# Fitting a nanobody to molybdopterin synthase

A binder at this site has to satisfy two kinds of chemistry at once. Methionine, proline and aromatic side chains offer greasy surface to cover, while polar side chains and backbone groups next door need hydrogen-bond partners if they are to give up their water. The site belongs to the catalytic subunit of molybdopterin synthase from Verrucomicrobiales, and the binder was a 119-residue nanobody. All structures and binding outcomes here come from a prediction model, not from laboratory tests.

Target sequence: MHKLDLFLSNKALENTDPEWNPQFGAELIFWGVVRKIEKGKIIKGIEYSSYEDMAYKIAKNMSDEAFTKFGDHNAKIIHRIGFVPVCKPSVVLRVSTPHSKSSYQLSEWYLDKIKNTLPIWKKFI

Starting nanobody: QVQLAETGGGLVQPGGARTLSCAASESILSFFLMGWYRQAPGKPRELVAEIFVKGGLRYGDSLKGRFTISRDNAANTVNLQMNNLAPEDTALYYCNAIDATPEGAKEYWGQGTQVTVSS

Structure prediction before any mutation:
Amino acid sequence: MHKLDLFLSNKALENTDPEWNPQFGAELIFWGVVRKIEKGKIIKGIEYSSYEDMAYKIAKNMSDEAFTKFGDHNAKIIHRIGFVPVCKPSVVLRVSTPHSKSSYQLSEWYLDKIKNTLPIWKKFI
Amino acid sequence: QVQLAETGGGLVQPGGARTLSCAASESILSFFLMGWYRQAPGKPRELVAEIFVKGGLRYGDSLKGRFTISRDNAANTVNLQMNNLAPEDTALYYCNAIDATPEGAKEYWGQGTQVTVSS
Repeated sequence: MHKLDLFLSNKALENTDPEWNPQFGAELIFWGVVRKIEKGKIIKGIEYSSYEDMAYKIAKNMSDEAFTKFGDHNAKIIHRIGFVPVCKPSVVLRVSTPHSKSSYQLSEWYLDKIKNTLPIWKKFI
Repeated sequence: QVQLAETGGGLVQPGGARTLSCAASESILSFFLMGWYRQAPGKPRELVAEIFVKGGLRYGDSLKGRFTISRDNAANTVNLQMNNLAPEDTALYYCNAIDATPEGAKEYWGQGTQVTVSS
């Protein structure tokens, strides 16, 4: 059992608890937060844009690849689109697994995929 | 007018290796992703490998880790290293590039290069 839900949101991020799976005993939550200093410069925030149809298409099979490497899980990614000010979250990742060990592995793996494959662009403001 | 040109195909013995190259008329770094697909006779085109400008990689399910995609910035090519080739790898291999912006995407294909694995 495995899935990924990706949401691209133009609103401030909310992260409500899911309906818990009776077979999953661990959940790891990661918040990406906009920092004050980026590439040596003080910024006011980050403007995020996306080709959303392509983002959802790329994400469609991510959970199958993750399952092959790390096993059963549910993952949820909410990424903010638009302007995100300093000290506000731009992304939240939730990973639920049967046991805690794989939640760390999957979280690192999914974060790499968000950063390196999704068509989400940022501009420092 | 984007043009993609594949080279490196040909006849290969089973167990052999081969590198395919895809040259682009524009900088390969201007595309959101580039990749390789293949099509054997009577079968649908399938993903072999993709390389994202941001650094991500994706491989088709059937490859069993035998293939590696990479960029050569000096030559302006995207390359596919194929190892331990088998008759089931016989196909026409196509280069693909996607130029994406928040407003949409344009997709480009090469004409393909044939790889034939003899028995």

Numbering runs sequentially along each chain rather than following an antibody scheme. At the start, the binder's F32 in CDR1 lay against the target's M54, L118, P119 and W121. CDR2 met the target's stretch from K113 to I120, largely through backbone hydrogen bonds, and CDR3 covered its S49, Y51, M54 and W121. A script chose the changes, and each mutant was built on and compared with the incumbent, the best design so far.

## F to Y at position 52

The Y52 mutant's predicted grip on the target was tighter than before. This CDR2 position rested on the target's T117 with either ring, and the binder's R58 gained a contact with the target's N61. Tyrosine keeps the aromatic surface and adds a hydroxyl, which may suit these partly polar surroundings. The mutant became the incumbent.

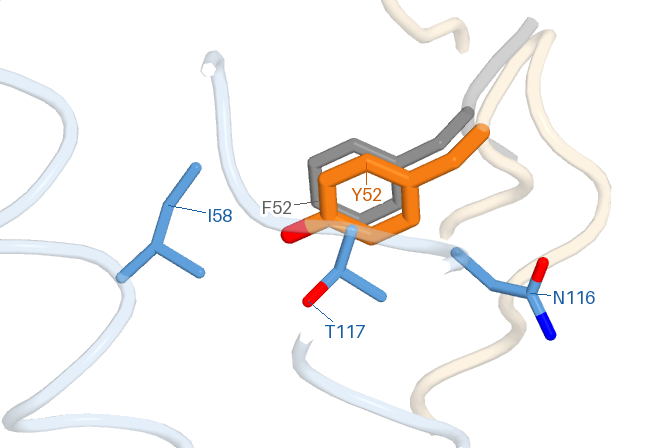
F to Y at position 52, with the old side chain gray, the new one orange and the target's I58, N116 and T117 blue. Dashes in these pictures mark polar contacts in a single prediction; a bond that most other predictions lack is treated as absent in the text.

## Y to N at position 52, K to Y at 54, L to Q at 57

Computationally, the binder carrying N52, Y54 and Q57 bound far less favorably than the incumbent, and it could not be placed reliably. The changes removed the ring on the target's T117 and the lysine that lay along its N116 while hydrogen-bonding to the backbone of L118 and I120. Either loss could matter, as could replacing the binder's L57.

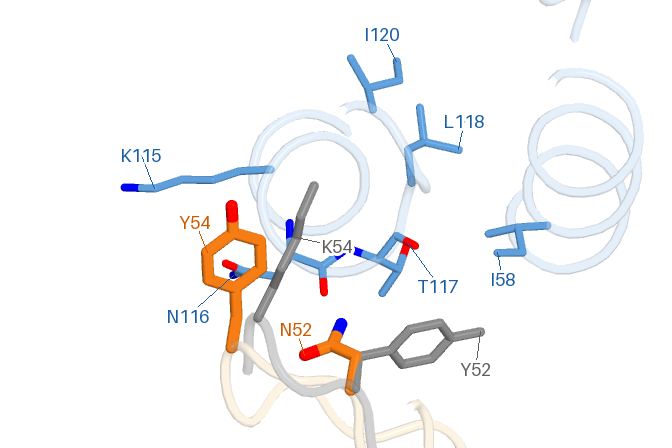
Y to N at 52 and K to Y at 54, overlaid on the earlier pose near the target's N116, T117, L118 and I120.

## G to L at position 104

Following the change to L104, the target was predicted to be bound far worse, with no dependable pose. The glycine in CDR3 had only grazed the target's Y51, so little direct contact was at stake. The loop may need glycine's backbone freedom, or lack room for a side chain.

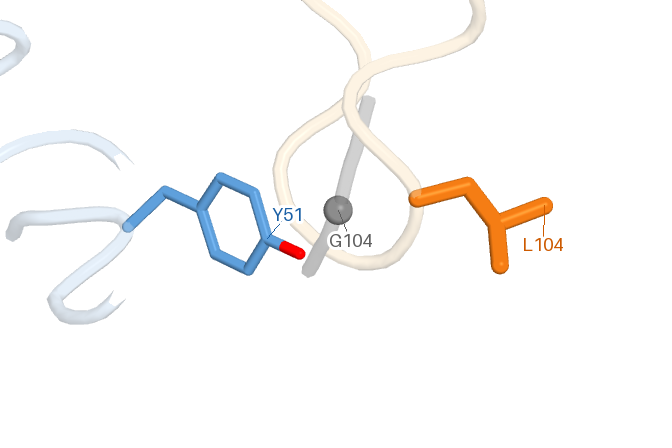
G to L at 104, overlaid on the earlier pose beside the target's Y51.

## Y to W at position 52, L to I at 57, R to L at 58

When W52, I57 and L58 were introduced, the modelled complex was much weaker and its arrangement uncertain. The old residues had met the target's T117, K113 and N61, respectively. A bulkier ring might crowd T117, and leucine is a greasy partner for an asparagine, but these effects could not be separated.

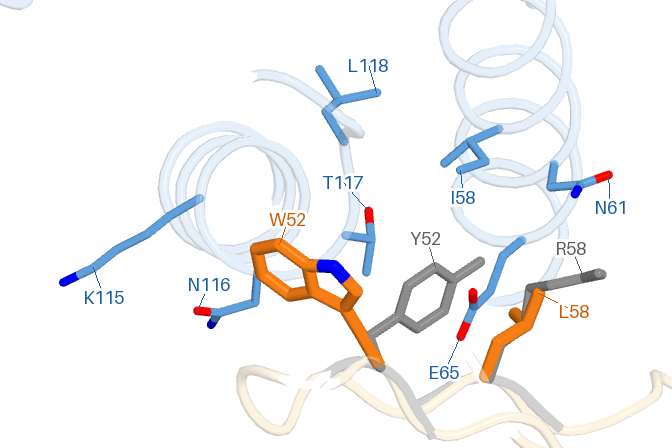
Y to W at 52 and R to L at 58, overlaid on the earlier pose near the target's I58, N61, E65 and T117.

## T to S at position 101

The S101 mutant's predicted affinity sank far below the incumbent's. Serine is threonine minus a methyl group, and both sat in CDR3 just brushing the target's Y51 and W121. The contacts do not explain so large a drop.

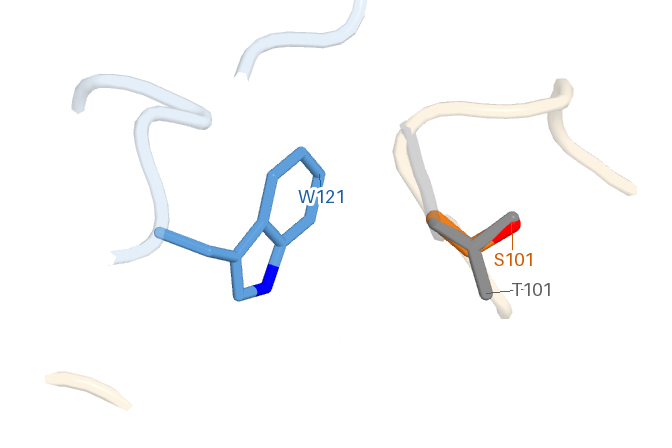
T to S at 101, beside the target's W121.

## F to R at position 32

The R32 mutant's computed grip was far looser than before, and the model settled on no convincing pose. The phenylalanine had covered the target's M54, L118, P119 and W121. Arginine probably fits poorly there because it replaces a flat, nonpolar ring with a charge that is costly to bury.

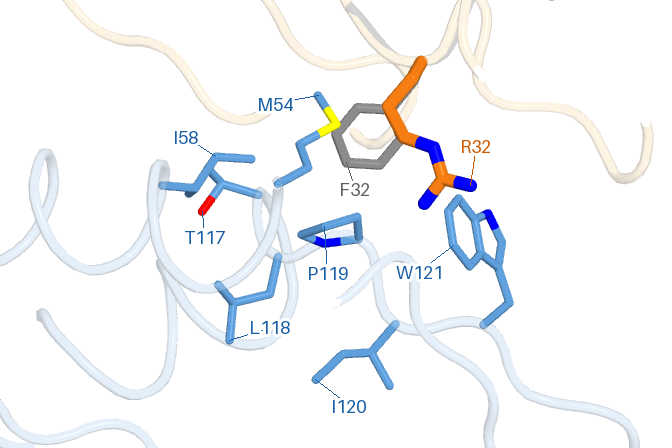
F to R at 32, overlaid on the earlier pose among the target's M54, L118, P119 and W121.

## A to T at position 100

Computationally, the binder carrying T100 compared very unfavorably with the incumbent and lacked a trustworthy pose. The alanine's methyl had nestled against the target's M54 and W121. Threonine adds a branch and a hydroxyl, which may be too much for a close, nonpolar fit.

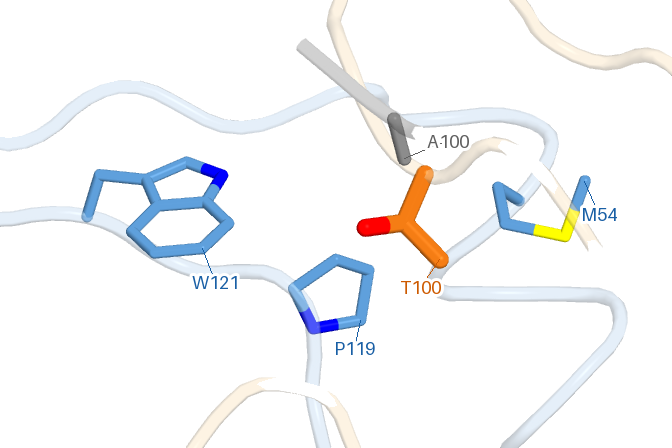
A to T at 100, with the target's M54, P119 and W121.

## R to Q at position 58

Following the change to Q58, the target was expected to be bound far worse. The binder's arginine had lain against the target's helical N61, whereas glutamine made no lasting contact. Arginine's reach probably matters, and its charge may also suit the target's nearby E65, although no salt bridge was established.

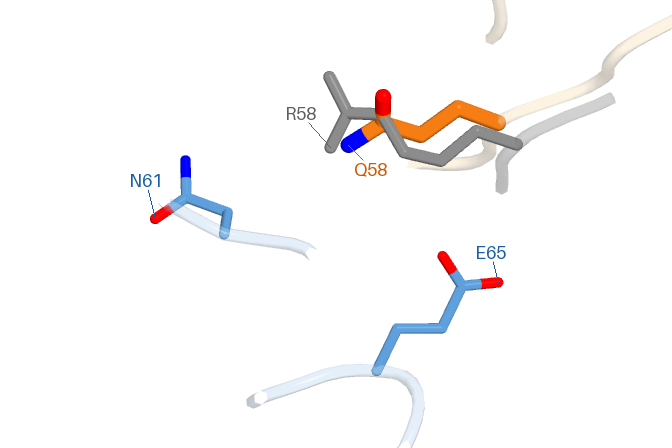
R to Q at 58, with the target's N61 and E65.

## Y to T at position 52, G to S at 56, P to V at 102

When T52, S56 and V102 were introduced, the predicted complex was much weaker, with no well-defined orientation. Besides the ring on the target's T117, the mutant lost a glycine whose backbone had bonded to that of the target's N116, and a proline resting on its S49 and W121. Glycine and proline both shape loops, so several explanations remain open.

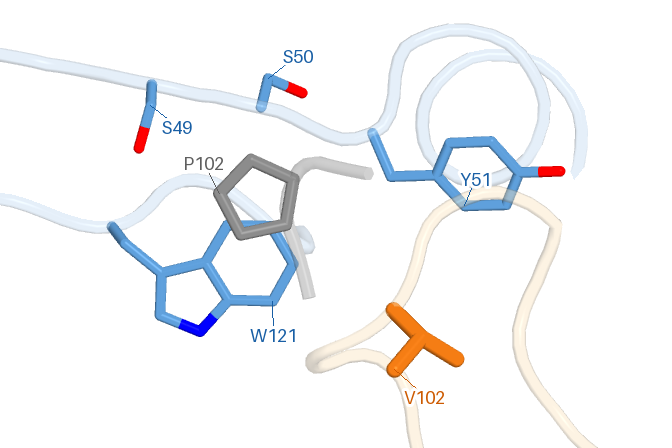
P to V at 102, overlaid on the earlier pose beside the target's S49, S50, Y51 and W121.

## F to I at position 31

The I31 mutant's predicted affinity rose above the incumbent's. Neither side chain at this CDR1 position held a steady contact with the target. Elsewhere, the binder's Y52 gained contact with the target's I58, and its A100 lost contact with the target's M54. A small resettling of the loops could account for the improvement. This mutant became the incumbent, carrying I31 and Y52.

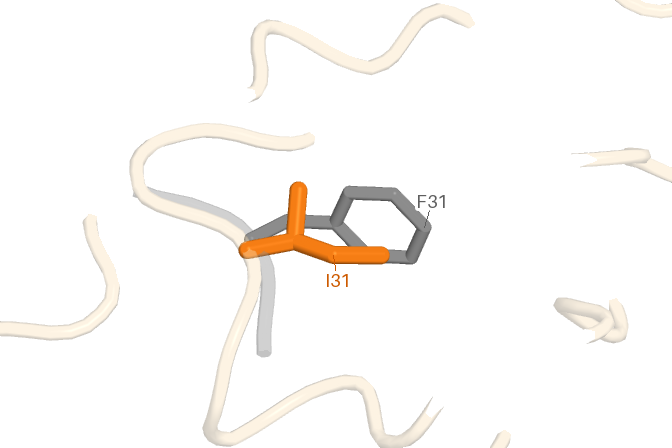
F to I at 31, with no target residue close enough to be drawn.

## T to S at position 101, alongside I31

This time the S101 mutant's modelled grip was about as tight as the incumbent's, and the change was not kept. Both residues again only skimmed the target's Y51 and W121. The earlier penalty may have depended on the neighboring CDR1 or on variability in the prediction, so it says little about serine in general.

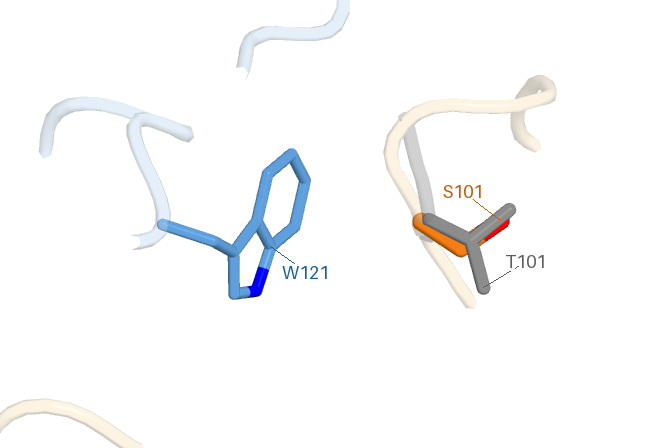
T to S at 101 in the I31 design, beside the target's W121.

## L to N at position 57

Computationally, the binder carrying N57 bound comparably to the incumbent, which stayed in place. The hydrogen bond to the target's K113 survived, though the binder's F32 lost a contact with the target's I58. Position 57 makes that bond through its backbone, which probably explains why a polar side chain could stand in for a greasy one.

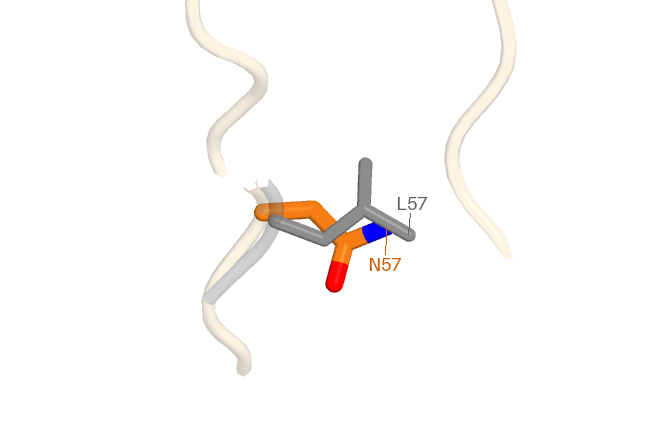
L to N at 57, with no target residue near enough to be drawn.

## I to A at position 98, T to A at 101, G to P at 104

Following the changes to A98, A101 and P104, the target was predicted to be bound far worse, and no reliable pose emerged. The binder's I98 had pressed against the target's M54, which alanine may be too short to reach. The other two positions made only glancing contacts, but proline could have distorted CDR3. That would fit the leucine result at 104 without proving the cause.

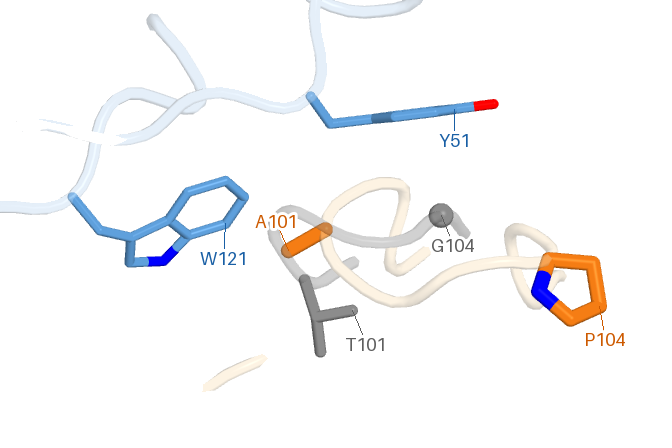
T to A at 101 and G to P at 104, overlaid on the earlier pose beside the target's Y51 and W121.

## L to Y at position 57, A to W at 100, T to M at 101

When Y57, W100 and M101 were introduced, the computed complex was much weaker. The binder's Y57 kept the backbone bond to the target's K113, and its K54 gained one to the backbone of the target's K115. W100, however, met the target's Y51 and M54 instead of W121, and M101 made no steady contact.

The binder's P102 also came away from the target's S49 and W121, and F32 from the target's L118. The large indole plausibly displaced CDR3, though it was not tested alone.

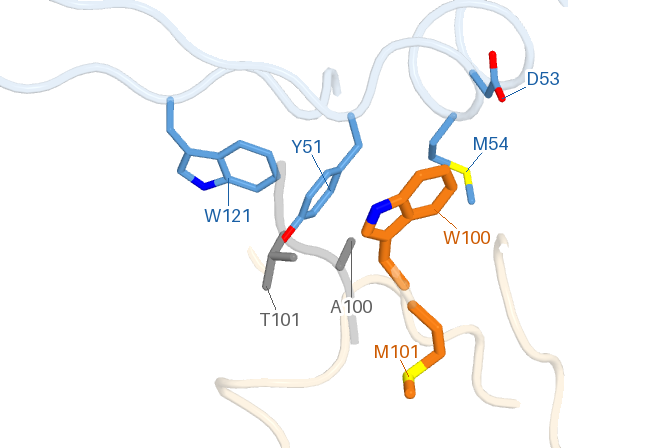
A to W at 100 and T to M at 101, with the target's Y51, D53, M54 and W121.

## K to R at position 54, D to K at 99, T to S at 101

This mutant's predicted affinity climbed above the incumbent's. Like lysine, the binder's R54 lay along the target's N116 and hydrogen-bonded to the backbone of L118 and I120. Position 99 still had no steady contact, S101 still brushed the target's Y51 and W121, and F32 lost its contact with the target's I58.

Arginine's broad hydrogen-bonding tip may suit backbone carbonyls, but the charge reversal at 99 could also have contributed, and no change can take sole credit. All three passed into the new incumbent.

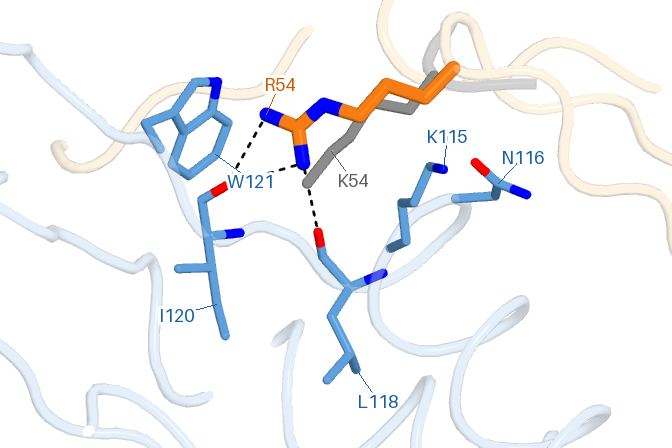
K to R at 54, with the target's K115, N116, L118, I120 and W121.

## R to N at position 54, G to A at 55, I to A at 98

This mutant's predicted grip was far looser than before, and its placement was uncertain. Asparagine probably cannot span the distance to the target's L118 and I120 backbone. The changes also put a methyl on the binder's G55, which had grazed the target's N116, and again shortened the side chain facing the target's M54. Any of them could have contributed.

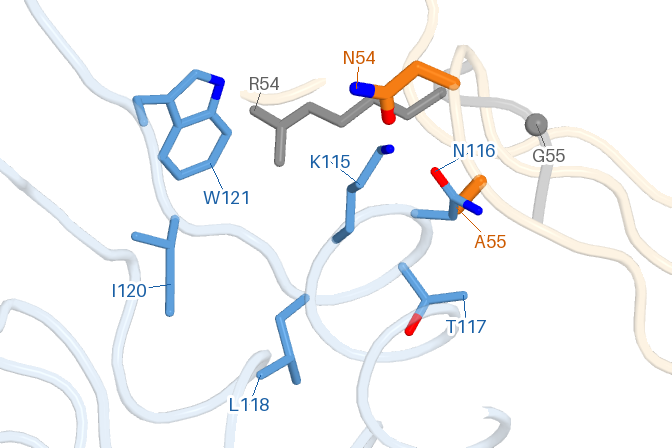
R to N at 54 and G to A at 55, overlaid on the earlier pose near the target's N116, L118 and I120.

## L to P at position 57, R to G at 58, A to G at 100

Computationally, the binder carrying P57, G58 and G100 bound far less favorably than the incumbent, without a credible pose. Proline lacks a backbone NH and might disrupt the bond to the target's K113. The glycines stripped away the side chains that had met the target's N61 and W121. The individual costs are unknown.

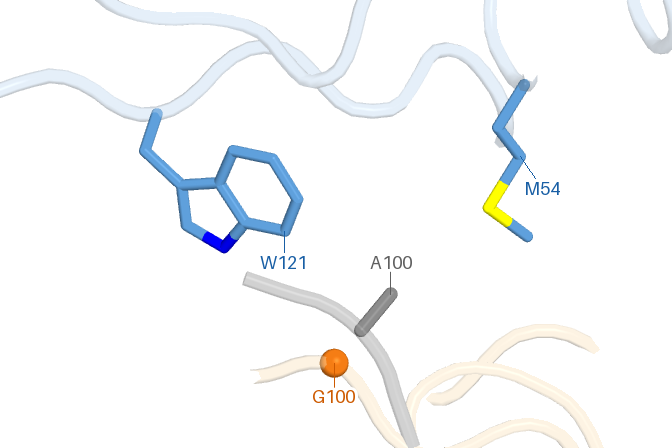
A to G at 100, overlaid on the earlier pose beside the target's M54 and W121.

## What this target wants

The best design carried I31, Y52, R54, K99 and S101. It was predicted to bind far better than the starting nanobody, with a confidently modelled interface.

Final nanobody: QVQLAETGGGLVQPGGARTLSCAASESILSIFLMGWYRQAPGKPRELVAEIYVRGGLRYGDSLKGRFTISRDNAANTVNLQMNNLAPEDTALYYCNAIKASPEGAKEYWGQGTQVTVSS

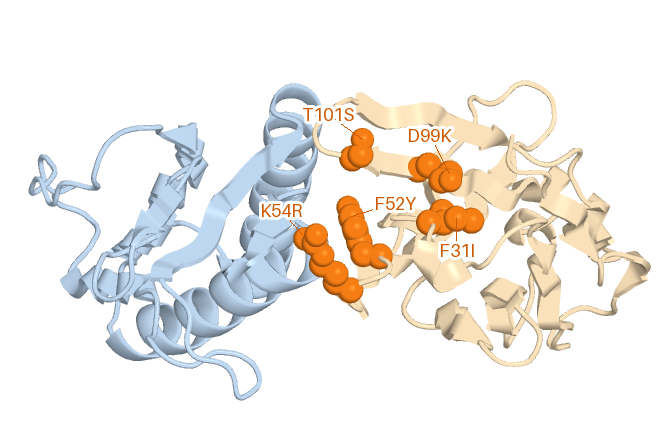
The final complex, with the target pale blue, the binder pale orange and the side chains that differ from the start as orange spheres.

The predictions favor nonpolar cover for the target's M54, P119 and W121, centered on the binder's F32 and a small A100. The binder's I98, P102 and A105 extend that cover across the target's M54, S49, W121 and Y51, though none was changed alone.

In CDR2, they favor tyrosine at 52 against the target's I58 and T117, a long, positively charged donor at 54 for the target's L118 and I120 backbone, and arginine at 58 beside the target's N61. Position 57 bonds to the target's K113 through its backbone and accepted leucine or asparagine. Away from the contacts, isoleucine was preferred to phenylalanine at 31.

The predictions argue against putting a charge at 32, enlarging A100, shortening R58 or replacing G104, even though that glycine hardly meets the target.